Designing a minibinder against a bacterial pyridoxamine 5'-phosphate oxidase domain

This site posed a problem of mixed chemistry: aromatic and aliphatic side chains lay among arginines and other polar groups, so a binder had to cover greasy surface without stranding a charge. The target was a bacterial pyridoxamine 5'-phosphate oxidase N-terminal domain-containing protein. All structures and binding effects here were model predictions, and experiments might show otherwise.

Target sequence: MPSGPRRQAVRGGAAMFTQPMPWEGRSGGLSDREMAEFLAAPWNGRLATITPERTPHVTPVWYEYHPADRTIEIVARARSAFVRHIQADPHVAFHIADDVHLSHTRVLVEGTATIIEGPVAPHQSPRIRALVAKMVAKYIGPAGTEYAVRTDDRPRYLIRITPHKVTTWTGREWHPRYRRRE

Starting binder, 68 residues: DDDDDDDNEKILDSILSFLRSILSFLGVSDKVTNAIVSFYRKRYEKEKSRAELVYLLEQVINRPDFFF

Predicted structure:
């Protein structure tokens, strides 16, 4: 039984590619619950910002998704260039993808970034400190909180991304065009 | 397949050795370093795939803006 599909050139451009082709396998978007479960895992987020020169800039960041209000939070160092980008133009895109599994689940967020707090050291902000503790435990494990304490005096910004459009995709099976056939 | 498993273990050991060197350079204690390394090793052992090794390498070399 073939179980590892090999893609074939059946679909056209990127916009058309996000839609399922008629075939026996499954692909599609995520439910709200599935998206929250996916975003809870320690994937890298990739934040796209607009530079003062009106060019794209992309930064890998850690994040926390809040399902109740459907927002994403990021803790940034005060010296990070993308903070200046957001201050000048708050329009952002944020991409999260599973680069490990063949389902290649991914979420694209288009929205605005707001600086909620900062620059302030985490020890001076219970909100930032709690978020840092949560994020380090997620991404590097419970011992990461001791590392976070060593940087607890460095100024940070709390940034919230408010989505205006969210696009999700997961390919639970490879398209038949790409499956190995004998 | 057995050769792929052996290669993956060597790759994992190299990634984790590099991580230890980075954490040592940053002044992280041996106790905390061992715990972080163990956390990543446990994560790898759930999937044991080349793609998981790529994810782990990316965490080690593309440290997010948050920490530095």
């Amino acid at each position: 039984m073939p179980s590892g599909p090999r893609r074939q050139a059946v679909r056209g451009g990127a916009a058309m590619f996000t839609q399922p082709m008629p075939w026996e396998g499954r692909s599609g978007g995520l439910s709200d619950r599935e998206m929250a479960e996916f975003l809870a895992a320690p994937w890298n987020g990739r934040l796209a910002t607009i530079t003062p020169e009106r060019t794209p800039h992309v930064t890998p960041v850690w994040y926390e998704y809040h399902p109740a209000d459907r927002t994403i939070e990021i803790v940034a160092r005060a010296r990070s260039a993308f903070v200046r980008h957001i201050q000048a133009d708050p329009h952002v895109a944020f991409h999260i993808a599973d680069d490990v599994h063949l389902s290649h689940t991914r979420v694209l967020v288009e929205g605005t970034a707001t600086i909620i707090e900062g620059p302030v050291a985490p020890h001076q902000s219970p909100r930032i400190r709690a978020l840092v503790a949560k994020m380090v435990a997620k991404y590097i494990g419970p011992a990461g909180t001791e590392y976070a304490v060593r940087t607890d005096d460095r100024p940070r910004y709390l940034i919230r991304i408010t989505p205006h459009k969210v696009t999700t995709w997961t390919g639970r099976e490879w398209h038949p065009r790409y499956r190995r056939r004998e | 397949d057995d050769d792929d498993d052996d290669d993956n273990e060597k790759i994992l050991d190299s990634i984790l050795s590099f991580l230890r060197s980075i954490l040592s350079f940053l002044g992280v204690s041996d106790k905390v370093t061992n715990a972080i390394v163990s956390f990543y090793r446990k994560r790898y052992e759930k999937e044991k795939s080349r793609a998981e090794l790529v994810y782990l390498l990316e965490q080690v070399i593309n440290r997010p803006d948050f920490f530095f």

Each variant was made from, and compared with, the template, meaning the best design so far. Edits always refer to binder residues.

Variant 1. Binding-wise, the p.Leu26Met, p.Ile36Ala, p.Phe66Leu variant was predicted to be severely impaired. Leu26's backbone had hydrogen-bonded to target Arg150, Ile36 had rested on target Ile140, and Phe66 had lain against target Trp62, Val75, Val132 and Val136. Smaller side chains may have underfilled those surfaces, but no reliable pose emerged to show it.

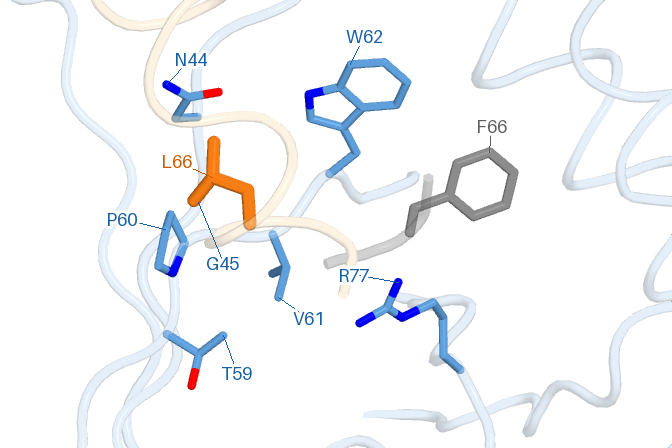
The p.Phe66Leu edit near target Pro60, Val61 and Trp62, overlaid on the earlier pose, with the old side chain gray, the new one orange and target residues blue. Only one of the repeated predictions is pictured each time, with dashes for its possible hydrogen bonds; the description keeps to bonds found in a majority of the models.

Variant 2. Engineered into the template, p.Phe39Leu, p.Glu47Ala and p.Pro64Arg greatly loosened predicted binding. Phe39 had covered target Ile140 and Gly141, Glu47 had hydrogen-bonded to target His101, and Pro64 had met target Val61 and Trp62. Alanine could not offer that side-chain bond, though the variant's placement was too uncertain to assign a cause.

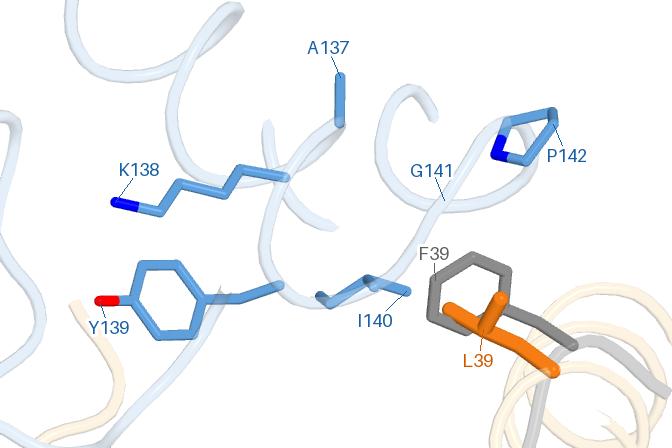
The p.Phe39Leu edit beside target Ile140 and Gly141.

Variant 3. The edits p.Pro64Asp, p.Phe66Tyr and p.Phe67Tyr might, by prediction, render the binder far less potent than the template. Phe67 had nestled against target Trp62, Val136, Ile140 and Tyr147. New hydroxyls and a carboxylate were plausibly costly to bury in this region, but the complex could not be modelled with confidence.

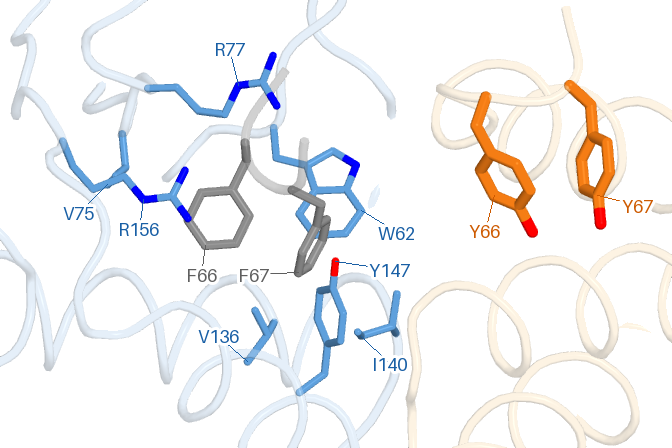
The p.Phe67Tyr and p.Phe66Tyr edits near target Trp62, Val136 and Tyr147, overlaid on the earlier pose.

Variant 4. The p.Val28Trp, p.Phe39Thr, p.Gln59Leu variant was computed to engage the target much less strongly than the template did. Val28 had only grazed target Tyr147 and Arg150, while Gln59 had hydrogen-bonded to target Asn44. Losing that amide or the Phe39 ring could have mattered, but the new contacts were unresolved.

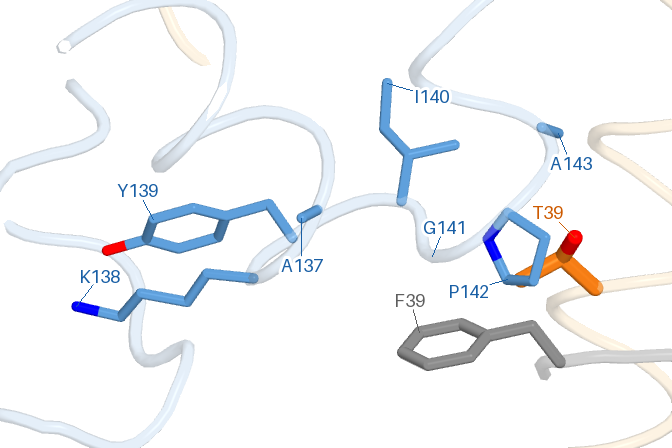
The p.Phe39Thr edit beside target Ile140 and Gly141.

Variant 5. With p.Glu47Asn, p.Ala51Val and p.Pro64Leu, modelled binding was badly impaired. Ala51 had sat against target Val100, where a branched side chain might have crowded it, and asparagine had less reach than glutamate toward target His101. Without a trustworthy pose, both ideas remained conjecture.

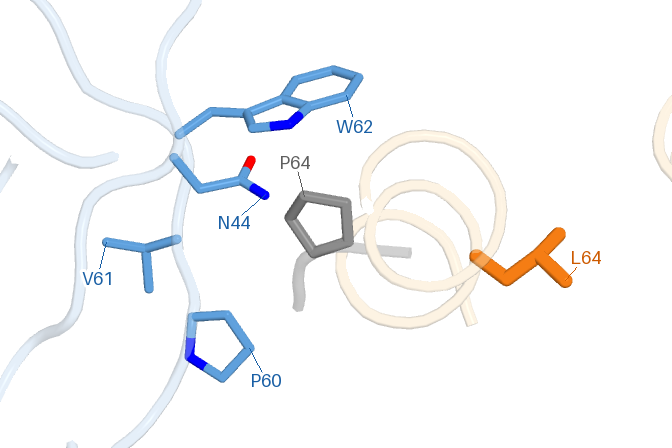
The p.Pro64Leu edit near target Val61 and Trp62, overlaid on the earlier pose.

Variant 6. Introducing p.Ser49Ala, p.Pro64Val and p.Phe67Asp sharply loosened predicted binding. Ser49 had merely brushed target Val100. Exchanging the Phe67 ring for a charge, in largely hydrophobic surroundings, seemed the likeliest liability, although the binder found no well-defined position.

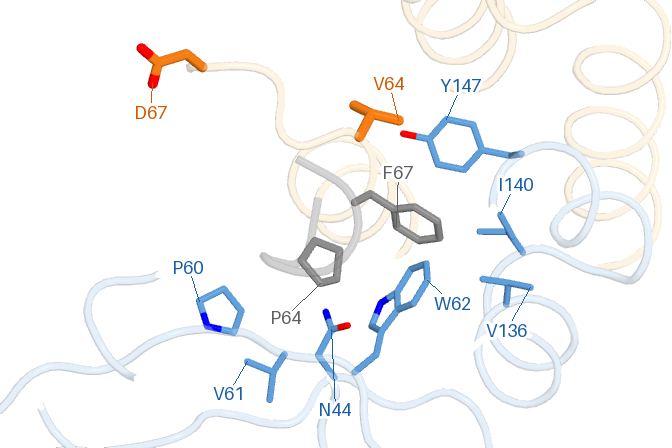
The p.Phe67Asp and p.Pro64Val edits near target Trp62, Val136 and Ile140, overlaid on the earlier pose.

Variant 7. Together, p.Val32Ile, p.Pro64Ala and p.Phe68Asn were expected to make the binder less potent than the template. Val32 had touched target Ala143 and Glu146, and Phe68 had bonded to target Arg77 through its backbone. The pose was again uncertain and left the loss unexplained.

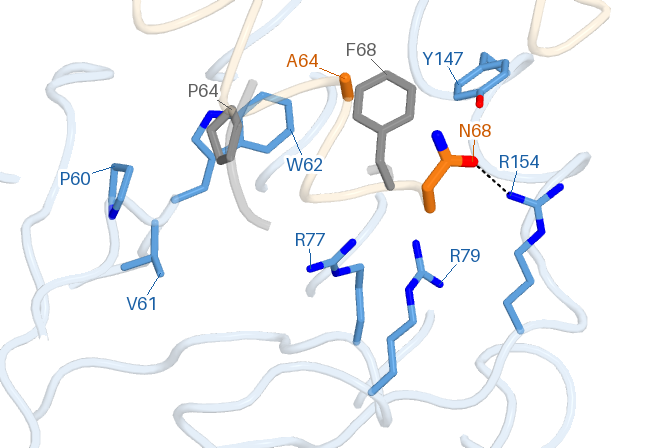
The p.Phe68Asn and p.Pro64Ala edits near target Trp62, Arg77 and Arg79.

Variant 8. The binder carrying p.Tyr40Ile, p.Glu47Asp and p.Ser49Ile engaged the target far less strongly than the template in the model. Tyr40 had leaned on target Ile140 while hydrogen-bonding to the backbone of target Tyr139. Isoleucine lacked the hydroxyl for that dual role, a possible cause that no dependable pose could confirm.

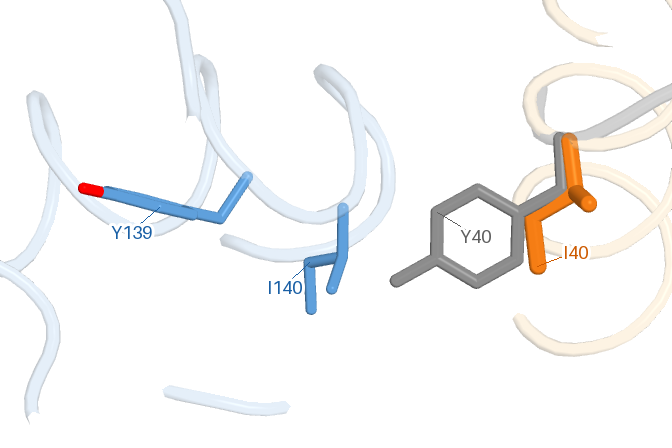
The p.Tyr40Ile edit beside target Tyr139 and Ile140, overlaid on the earlier pose.

Variant 9. In predicted binding, the p.Phe39Thr, p.Glu47Leu, p.Asp65Trp variant was impaired. Asp65 had formed a salt bridge with target Arg77 and a hydrogen bond with target Ser80. Tryptophan could not supply the charge, but other contacting residues had changed too, and the arrangement stayed unresolved.

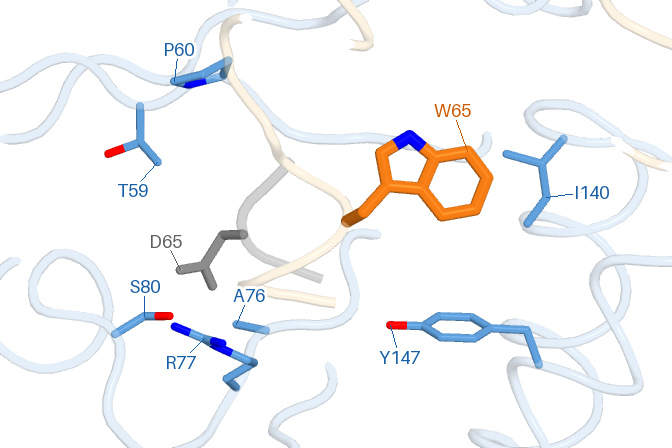
The p.Asp65Trp edit near target Arg77 and Ser80, overlaid on the earlier pose.

Variant 10. Built into the template, p.Asp1Ser, p.Asn62Ile and p.Arg63Ile greatly tightened predicted binding. None of the old residues had made steady contact, nor did Ser1. On the third helix, however, Ile62 now packed against target Asn44, Pro60 and Trp62, and Ile63 against target Trp62 and Ile140, while Pro64 lost its packing. The isoleucines probably helped by covering nonpolar surface beside the phenylalanines, though no edit was tested alone. This design became the template.

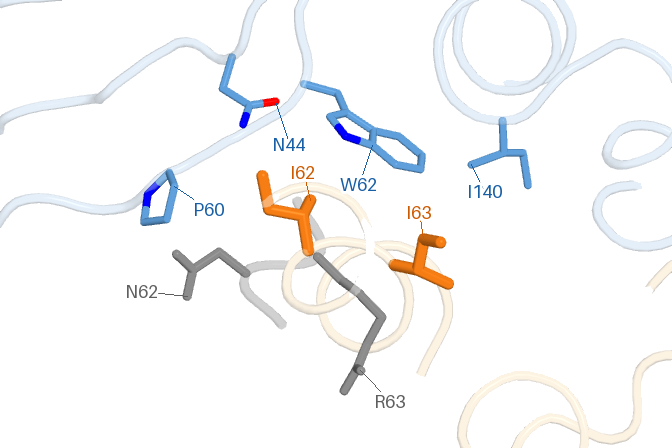
The p.Asn62Ile and p.Arg63Ile edits against target Asn44, Pro60, Trp62 and Ile140, with the old binder overlaid on the new pose.

Variant 11. The edits p.Glu58Lys, p.Gln59Glu and p.Pro64Glu were predicted to leave the binder much less potent than the template. Glu58 had hydrogen-bonded to target Asn44 and paired with target Arg46. Lys58 paired with target Asp99 instead, but brought positive charge close to that arginine, suggesting an unfavorable trade. Glu59 kept the hydrogen bonds to target Asn44 and Trp62, and Glu64 made no lasting contact.

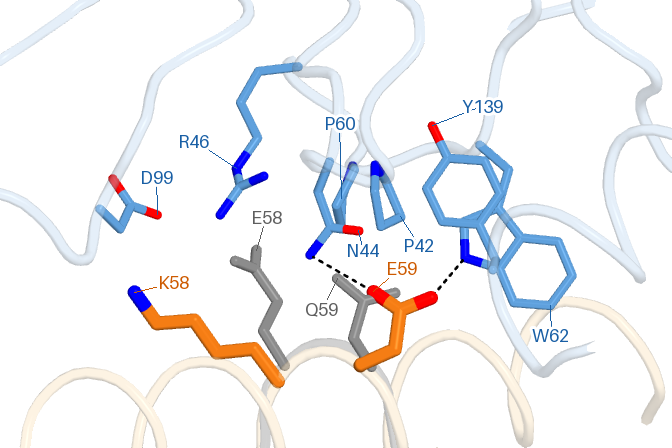
The p.Gln59Glu and p.Glu58Lys edits near target Asn44, Arg46, Trp62 and Asp99.

Variant 12. The p.Val32Ala, p.Glu58Val, p.Gln59Tyr variant was modelled as engaging the target far more weakly than the template did. Ala32 no longer reached target Ala143, and Val58 gave up the salt bridge. Tyr59 found target Pro42 and Tyr139 but lost the hydrogen bonds to target Asn44 and Trp62. The new packing apparently could not replace that polar network.

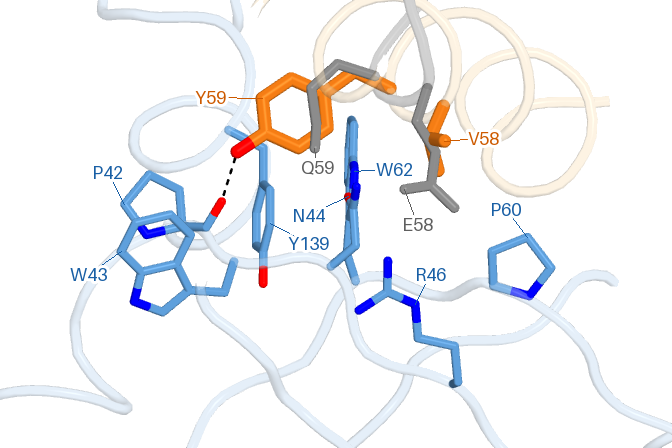
The p.Gln59Tyr and p.Glu58Val edits near target Pro42, Asn44 and Arg46.

Variant 13. Computed binding of the p.Phe39Trp, p.Glu52Leu, p.Tyr55Lys variant was heavily impaired. Trp39 extended to target Pro142, and Leu52 settled on target Val100. Lys55 still lay against target Trp43 but lost the tyrosine's hydrogen bond to the backbone of target Pro42. Gln59 took up that bond and abandoned target Asn44 and Trp62, a rearrangement that may have outweighed the added packing.

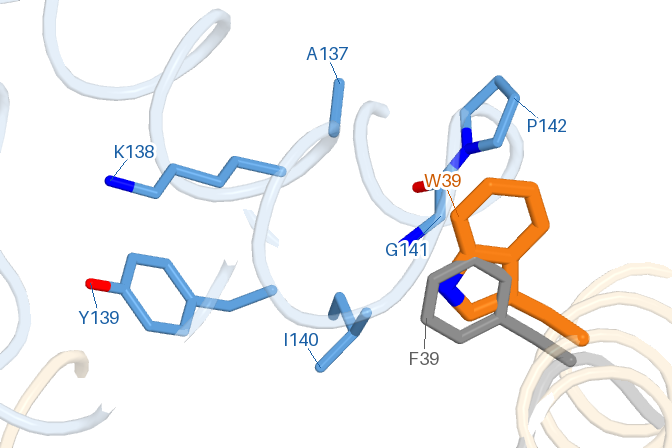
The p.Phe39Trp edit beside target Ile140, Gly141 and Pro142.

Variant 14. Placed in the template, p.Glu58Ala, p.Asp65Pro and p.Phe66Met loosened predicted binding. Ala58 lost the salt bridge and scarcely reached target Asn44, whereas Pro65 preserved the backbone bond to target Arg77. Met66 kept target Trp62 but not Val132 or Val136, so a flexible chain seemed a poor substitute for the ring.

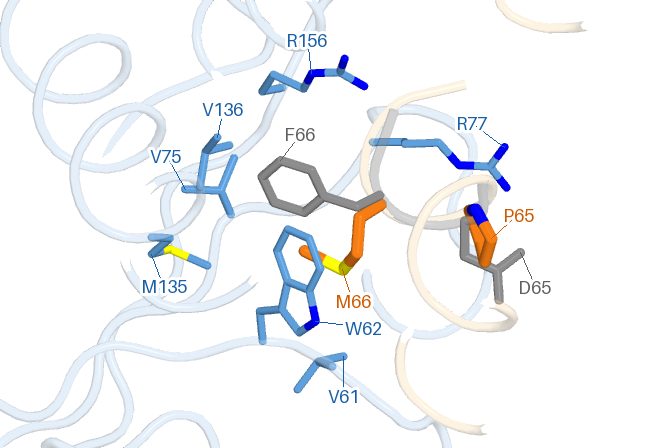
The p.Phe66Met and p.Asp65Pro edits near target Trp62, Arg77 and Val136.

Variant 15. The edits p.Asp4Glu, p.Glu52Phe and p.Phe68Ser might, according to the model, render the binder more potent than the template. Position 4 still made no steady contact. Phe52 packed on target Val100, which the glutamate had only skimmed. Ser68 kept the backbone bond to target Arg79 and added a hydrogen bond to target Arg77. Either new contact could have contributed, and all three edits were carried into the new template.

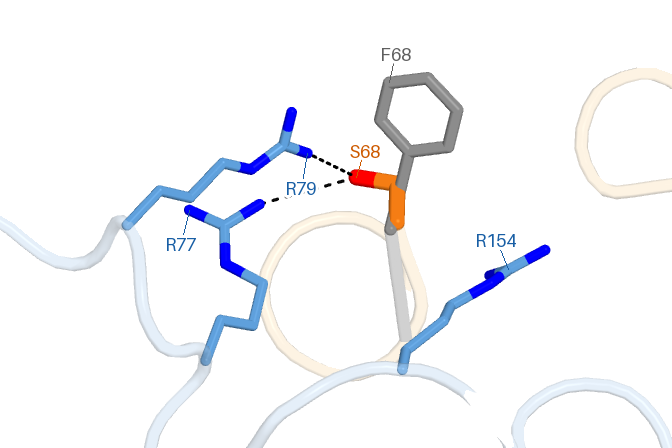
The p.Phe68Ser edit among target Arg77, Arg79 and Arg154.

Variant 16. The p.Ile62Leu, p.Phe66Leu, p.Ser68Val variant was expected to engage the target much less strongly than the template did. Leu62 retained only target Pro60, Leu66 retained only target Trp62, and Val68 lost the hydrogen bonds to target Arg77 and Arg79. Glu58 and Gln59 also released target Asn44. Shape evidently mattered as well as hydrophobicity.

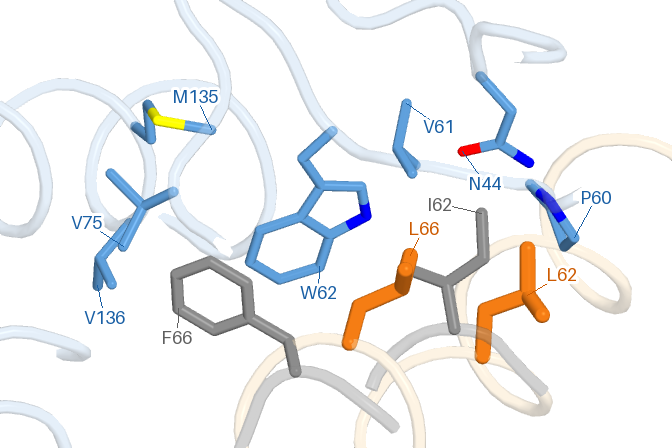
The p.Phe66Leu and p.Ile62Leu edits near target Pro60, Trp62 and Val136.

Variant 17. With p.Ile36Val, p.Ile62Ser and p.Ile63Leu, predicted binding was strongly impaired. Val36 hardly reached target Ile140, Ser62 kept just a glancing contact with target Pro60, and Leu63 held target Trp62 but lost Ile140. Thinner coverage of this hydrophobic patch was the probable cause.

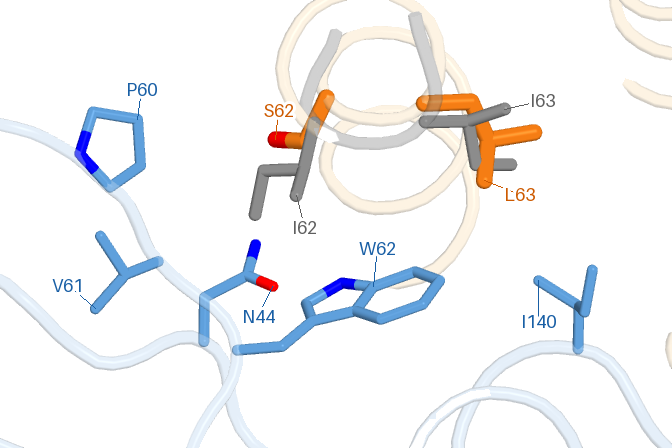
The p.Ile62Ser and p.Ile63Leu edits near target Pro60, Trp62 and Ile140.

The best design was variant 15, which combined p.Asp1Ser, p.Asp4Glu, p.Glu52Phe, p.Asn62Ile, p.Arg63Ile and p.Phe68Ser. It was predicted to bind far better than the starting design, with a confidently modelled interface.

Final binder: SDDEDDDNEKILDSILSFLRSILSFLGVSDKVTNAIVSFYRKRYEKEKSRAFLVYLLEQVIIIPDFFS

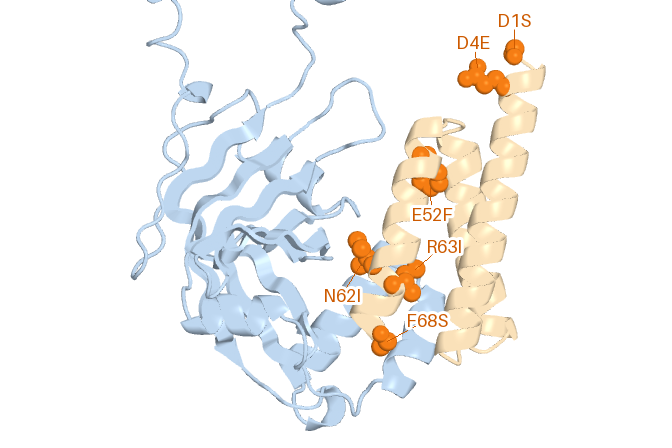
The whole final complex, with the target pale blue, the binder pale orange and the side chains that differ from the start as orange spheres.

Because edits came in groups, the preferences at single positions were inferences. Above all, the predictions favored close hydrophobic coverage of target Trp62, Val136 and Ile140, provided by binder Ile62, Ile63, Phe66 and Phe67, with Ile36, Phe39 and Tyr40 flanking target Ile140. At the edges, they favored Phe52 on target Val100 and the hydroxyls of Tyr40 and Tyr55 directed at the target backbone. They also favored matched polar partners: Glu58 for target Arg46, Gln59 for target Asn44 and Trp62, Glu47 for target His101, and Ser68 for target Arg77. The changes to avoid, on these predictions, were smaller or more polar residues in the hydrophobic core, leucine in place of its isoleucines, positive charge beside target Arg46, and extra packing bought at the cost of the hydrogen bonds around target Asn44.